The target was a YbaB/EbfC family DNA-binding protein from Pseudonocardiaceae, with the sequence: MASGYNRHMAEPRWDGLLSGDPGQAERGIDDWVEGMRNRADRLKALRDQMEQIRVTETSVNGAVVVTVDSTGSPVDVRFTDRAASVRPDDLGRLFMSTLNAARARIAGEVRAATESQVGDDLPDTRRMVVDAYRDRFGDTPPPAPRARRHVDDDFGDDSYLR

Its binding site was largely helical, combining hydrophobic and charged side chains. The starting design was an 89-residue minibinder: SGEARREKDRIMREFEAAGDDLEKKKELTKEMAALLRKSGSMSEEEKEELKRALQEMKAGIIKLVGNLEKLQVYMIPGIPPAIAAILAQ

Co-folded model of the target and the binder:
């Protein structure tokens, strides 16, 4: 409903304001407007910070470097001298794995920005933004290296193992 | 009597004319509240008119801030449209 974001929690009680002294009423109206303005300012700060997010990943062999923004779009791709010794088919696979690794880190960066800008004052907003980006990009950091078995933690990249 | 009603009408005209000026709307709301607090010379009918005007001013400020927040939410990069719509409400 449209009234959900016009929550009553930050609003002064009009009846109480009108029954108090004039100075108290003016401070109540000032506090009410300031509270609403502070909420809008924090959302603007969050938007601005998210526009600045960049995640850079380098492939394990150093041949490919990929940078994504908070939308998951590659904004820069660089091939190093080590790419010259990589077969073209392998280079394409390496690019896609590097891109996916970068995208997997986006939710963590958004979570940090959201907690910094909106904190605990807007818990519904914080939760919804964090959950939206987690649902889109995942919230799992790369797992620590370990011995491989037939249980495979990169299952999503290999359709033969489902 | 009629003086209070005329002053209410002036404040409301200025409130509507202020558009997106949140500070001006805040100051006009305080002015209307001060008018209502001149209690000794007003009829109950006049007091109710001023109270209704204050509720309209409250609703107008809430809508103005909500529209400003909606703009910021829709411009969050990469946010799914359905989530943006929920947050903008």

All structures and binding effects described here were predicted by computation, and none was measured in a laboratory. In the starting model, binder helix 2 formed salt bridges from K26 and K30 to target D30. Helix 3 laid I61 and I62 against target W32 and continued past target L43, R47 and M50, while helix 4 rested on target M128.

The first step, Q72R+L87F, decreased predicted affinity. Binder Q72 had lain against target L43 and K44 and hydrogen-bonded to R47, while binder L87 had touched target T125 and M128. The variant could not be placed reliably, so its contacts were unknown. An arginine beside two positive target residues may have been repelled, although the bulkier phenylalanine could also have contributed.

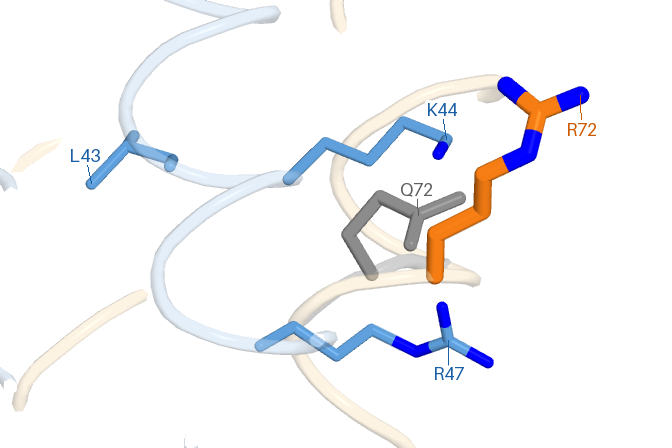
Q72R beside target L43, K44 and R47, with the old side chain in gray, the new one in orange and target residues in blue. Throughout, dashed lines are the polar contacts of just the one model drawn; a bond that most other predictions lack is treated as absent in the text.

K30E+I61Q was predicted to bind far worse than the start. Binder K30 had paired with target D30 next to E26, and binder I61 had covered target W32. No dependable pose emerged, but both swaps looked chemically unfavorable: one brought a negative charge to an acidic patch, and the other offered a polar amide to an aromatic surface.

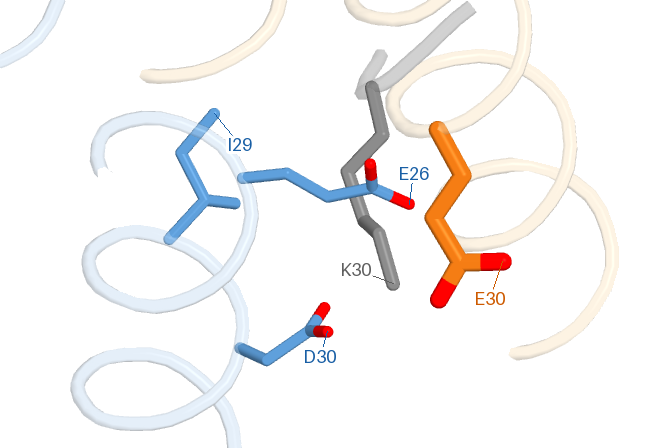
K30E with target E26, I29 and D30.

For L22Q+Q72K, the predicted effect was strongly negative, and the start remained the best design so far. The binder's placement was again uncertain. Its L22 had made a hydrophobic contact with target V33, which glutamine would probably serve less well. Lysine, like arginine before it, also put a positive charge at binder position 72, consistent with repulsion by target K44 and R47.

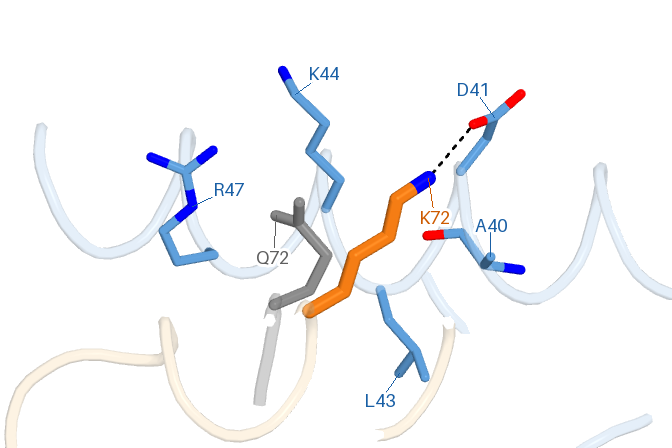
Q72K with target A40, D41, L43, K44 and R47.

With E23D+R37M, predicted affinity increased, and both swaps were carried forward. The shorter acid at binder position 23 kept its salt bridge to target R37. The binder's own R37 had touched target D21 and P22 and hydrogen-bonded to the backbone of L17. Methionine gave up that bond, kept the other contacts and added target L18 and A25. Better hydrophobic coverage was a plausible explanation, though neither swap was tested alone.

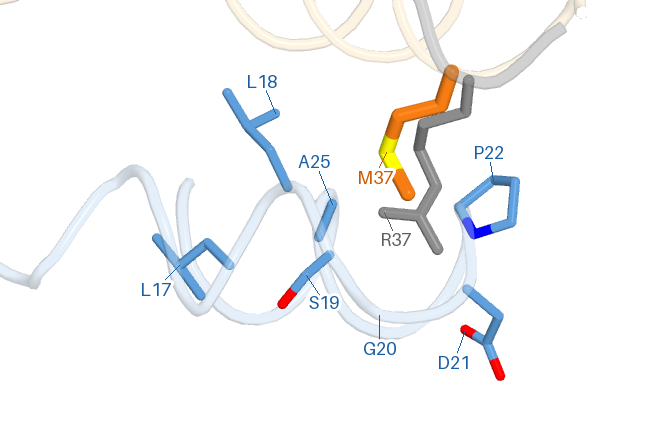
Binder R37M with target L17, L18, D21, P22 and A25.

The single swap V73L had a positive predicted effect and joined the best design so far. Valine had touched target L43, whereas the longer leucine reached target T125. Nearby, binder P80 gained contact with target Y133, and binder I83 with target V129. Backbone hydrogen bonds from binder P77 and I79 to target Y133 disappeared, as did the contact between binder L87 and target M128. The rearranged packing apparently outweighed these losses.

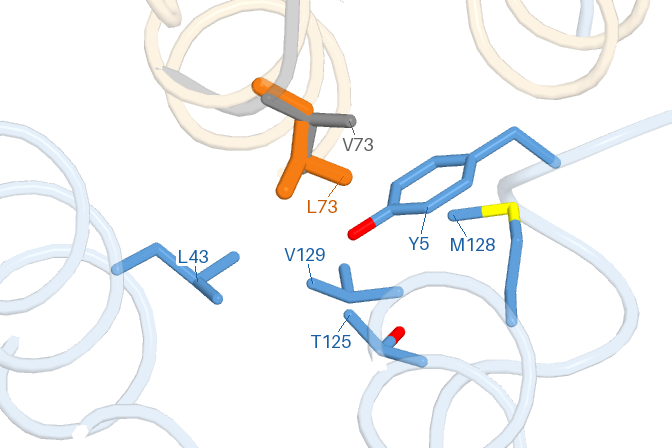
V73L with target Y5, L43, T125, M128 and V129.

Q72T+P77L was predicted to bind better and became the best design so far. Threonine lost the glutamine's hydrogen bond to target R47 but nestled against L43, K44 and R47. Binder P77 had touched target E51, whereas leucine lay on target M128 and V129 and made a backbone hydrogen bond to R136. Binder I76 also gained target L46, V129 and a backbone bond to Y133, while binder G78 and P80 lost contacts. The pair seemed to seat the end of helix 3 more closely on hydrophobic surface.

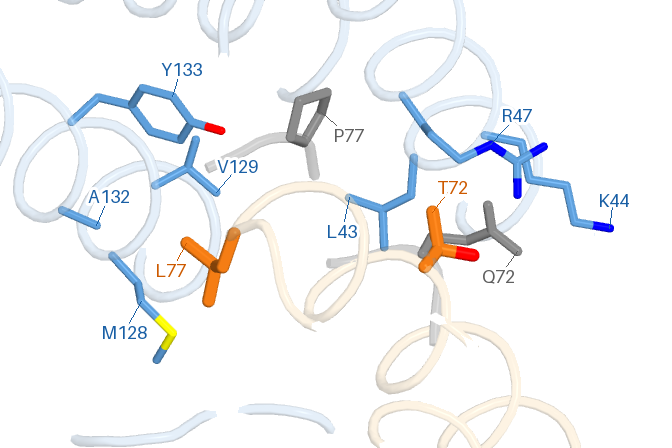
Q72T+P77L, with the old binder laid onto the new pose, near target L43, K44, R47, M128 and V129.

Predicted affinity decreased sharply with K58R+I76F, which was discarded. Binder R58 kept the salt bridge to target E11 and the contacts with W14 and W32, but lost P12. Binder F76 exchanged packing on target V129 for Y133, and contacts with target A25, D30 and A40 were lost further along the interface. A rigid ring may have displaced the binder, but this step could not separate the swaps.

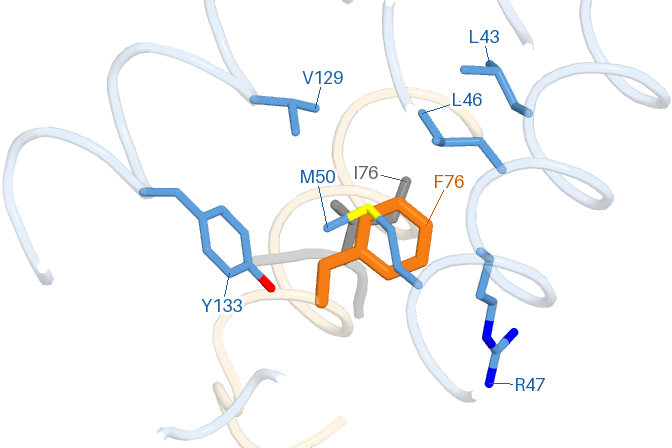
I76F with target L43, L46, R47, M50, V129 and Y133.

T72A+L77I had a negative predicted effect and was not kept. Of the threonine's three target partners, alanine retained only L43. Isoleucine at binder position 77 touched target V129 and A132, giving up M128 and the backbone bond to R136. Either the reduced reach of alanine or the different branching of isoleucine could have loosened the fit.

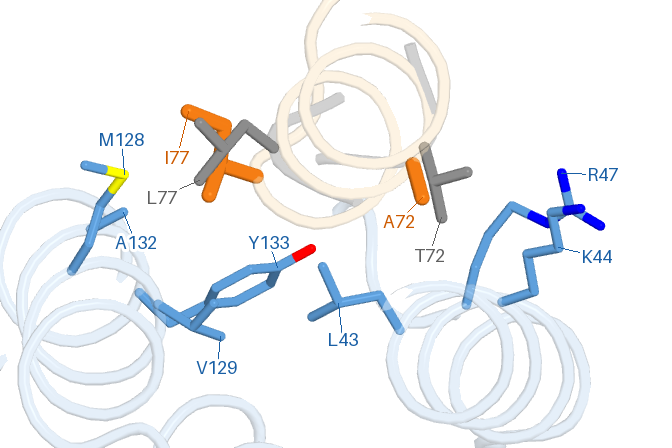
T72A+L77I with target L43, K44, R47, M128, V129 and A132.

The I61V+L73E variant was predicted to bind far worse and was dropped. Binder V61 still touched target W32. Binder L73, which by now lay against target Y5 and M128, became a glutamate that touched target L43 and M128 and hydrogen-bonded to T125. Binder T72 also lost target R47. The new bond may not have repaid the cost of placing a charge among hydrophobic residues, and the smaller valine may have added to the loss.

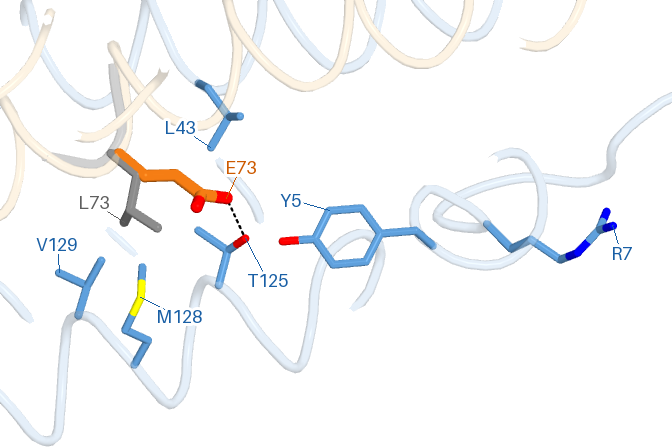
L73E with target Y5, R7, L43, T125 and M128.

K26R+I61P brought a large decrease in predicted affinity and was rejected. Direct contacts explained little, since binder R26 kept the salt bridge to target D30 and binder P61 still met target W32. Elsewhere, however, binder K30, M37 and T72 lost packing against target D30, L18 and K44, respectively. Proline lacks the backbone hydrogen that a helix relies on, so distortion of helix 3 was a reasonable suspicion.

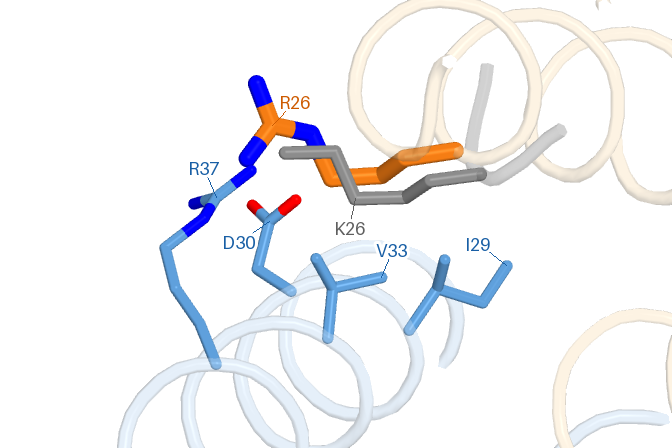
K26R with target I29, D30, V33 and R37.

G40D+K47R left predicted affinity about the same and was not retained. Neither binder position had a lasting contact with the target before or after. Binder I62 gained target M36, without evident benefit.

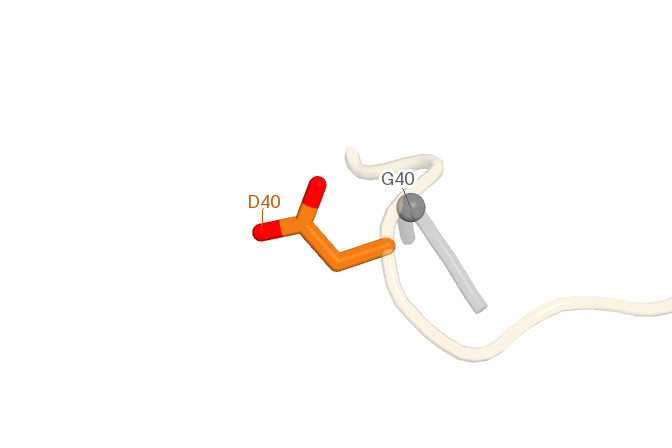
G40D, with the old binder laid onto the new pose and no target residue near enough to draw.

The predicted effect of L36A+K58R was neutral, and the best design so far stood. Binder L36 had only grazed target L18, and alanine settled against it. Binder R58 again held target E11, W14 and W32, while binder M37 lost target A25 and binder L77 lost its bond to target R136. The tolerance of K58R here suggested that I76F had been the more damaging swap in the earlier pair.

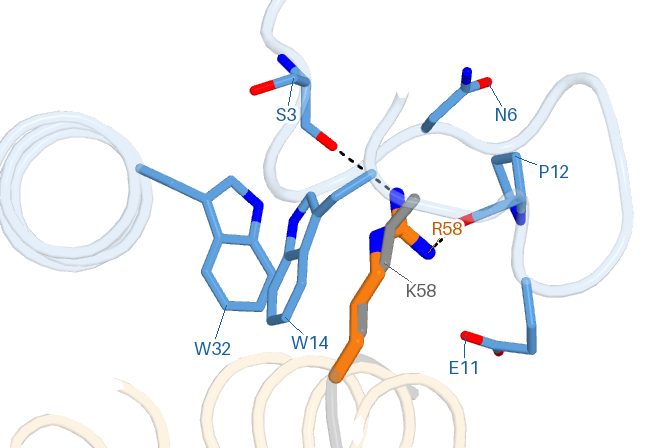
K58R with target E11, P12, W14 and W32.

With K70R+L73F, the design was predicted to bind worse, and neither swap was kept. Binder K70 had scarcely reached target R7, whereas arginine lay against target Y5. Binder F73 left target Y5 and covered T125, M128 and V129. Meanwhile, binder K58 lost its salt bridge to target E11, and binder L77 its bond to target R136. Accommodating the larger side chains may have cost more elsewhere than it gained locally.

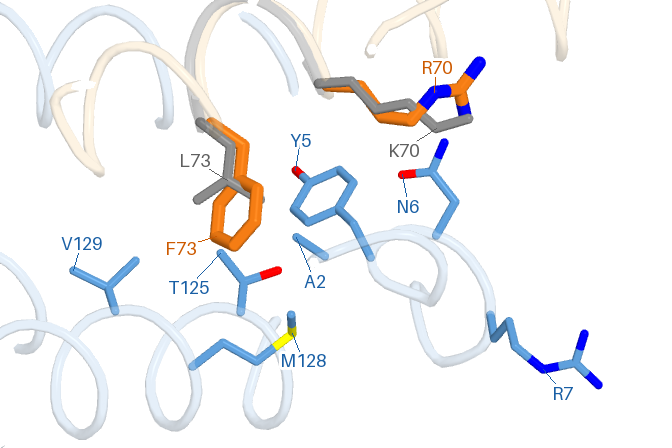
K70R+L73F with target Y5, R7, T125, M128 and V129.

G66E made no appreciable difference to predicted binding and was set aside. Although glutamate generally suits a helix better than glycine, neither residue engaged the target consistently from this position.

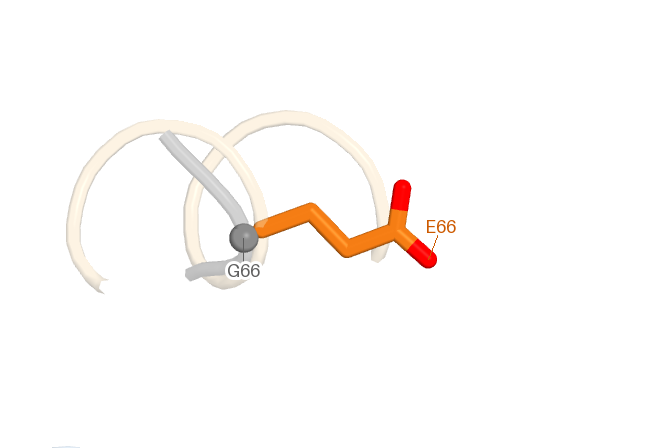
G66E, with no target residue near enough to draw.

The binder swap M37L was predicted to bind about equally well, so methionine stayed. Leucine kept target L18 and P22 but lost D21 and A25. Target E34 gained a salt bridge with binder K26 while coming close to the like-charged binder D23, and binder I62 picked up target M36. Either hydrophobic side chain appeared adequate at this position.

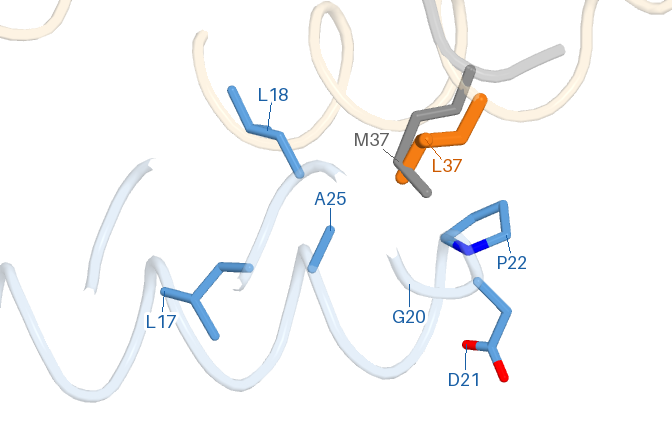
M37L with target L18, D21, P22 and A25.

L73V+I76M had a strongly negative predicted effect and was not adopted. Binder V73 kept target M128 but traded Y5 for L43. Binder M76 added target L43 and packing on Y133, yet both it and binder L77 lost target V129. Undoing the favorable V73L swap probably contributed, and the loss of V129 echoed the step containing I76F.

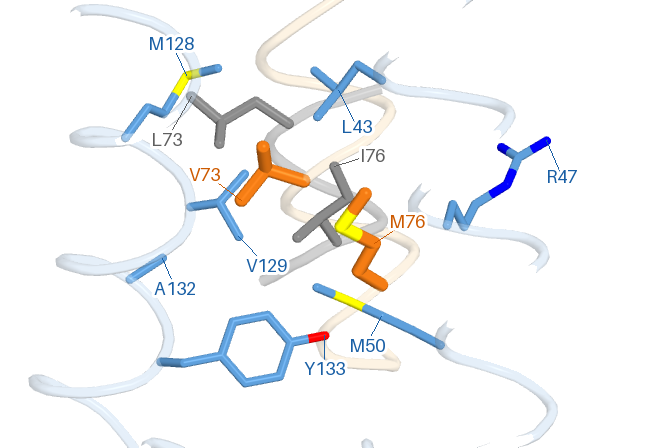
L73V+I76M with target L43, R47, M50, M128, V129 and Y133.

The best design overall carried E23D+R37M+Q72T+V73L+P77L. It had a confidently modelled interface and was predicted to bind far better than the start. Its sequence was: SGEARREKDRIMREFEAAGDDLDKKKELTKEMAALLMKSGSMSEEEKEELKRALQEMKAGIIKLVGNLEKLTLYMILGIPPAIAAILAQ

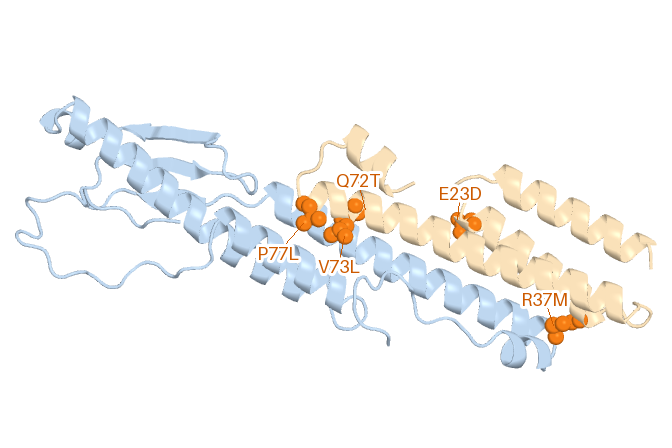
The whole final complex, with the target in pale blue, the binder in pale orange and side chains that differ from the start as orange spheres.

Taken together, the predictions favored an aliphatic cluster at the end of binder helix 3, with L73, I76 and L77 covering target Y5, L46, M50, M128 and V129. Only L73 had its benefit isolated by a single swap. Beside this cluster, they favored a neutral threonine at binder position 72, facing target L43, K44 and R47. On helix 2, methionine or leucine at position 37 suited target L18 and P22. The remaining interface included binder I61 and I62 on target W32, basic residues at binder positions 26 and 30 opposite target D30 and at 58 opposite target E11, and acids at binder positions 23 and 69 opposite target R37 and R39.

The predictions disfavored designs with a positive charge or alanine at binder position 72, an acid or aromatic ring at 73, phenylalanine or methionine at 76, a reversed charge at 30, or any tested replacement of I61, although each of these warnings came from paired swaps. Changes at positions without target contacts offered no predicted gain.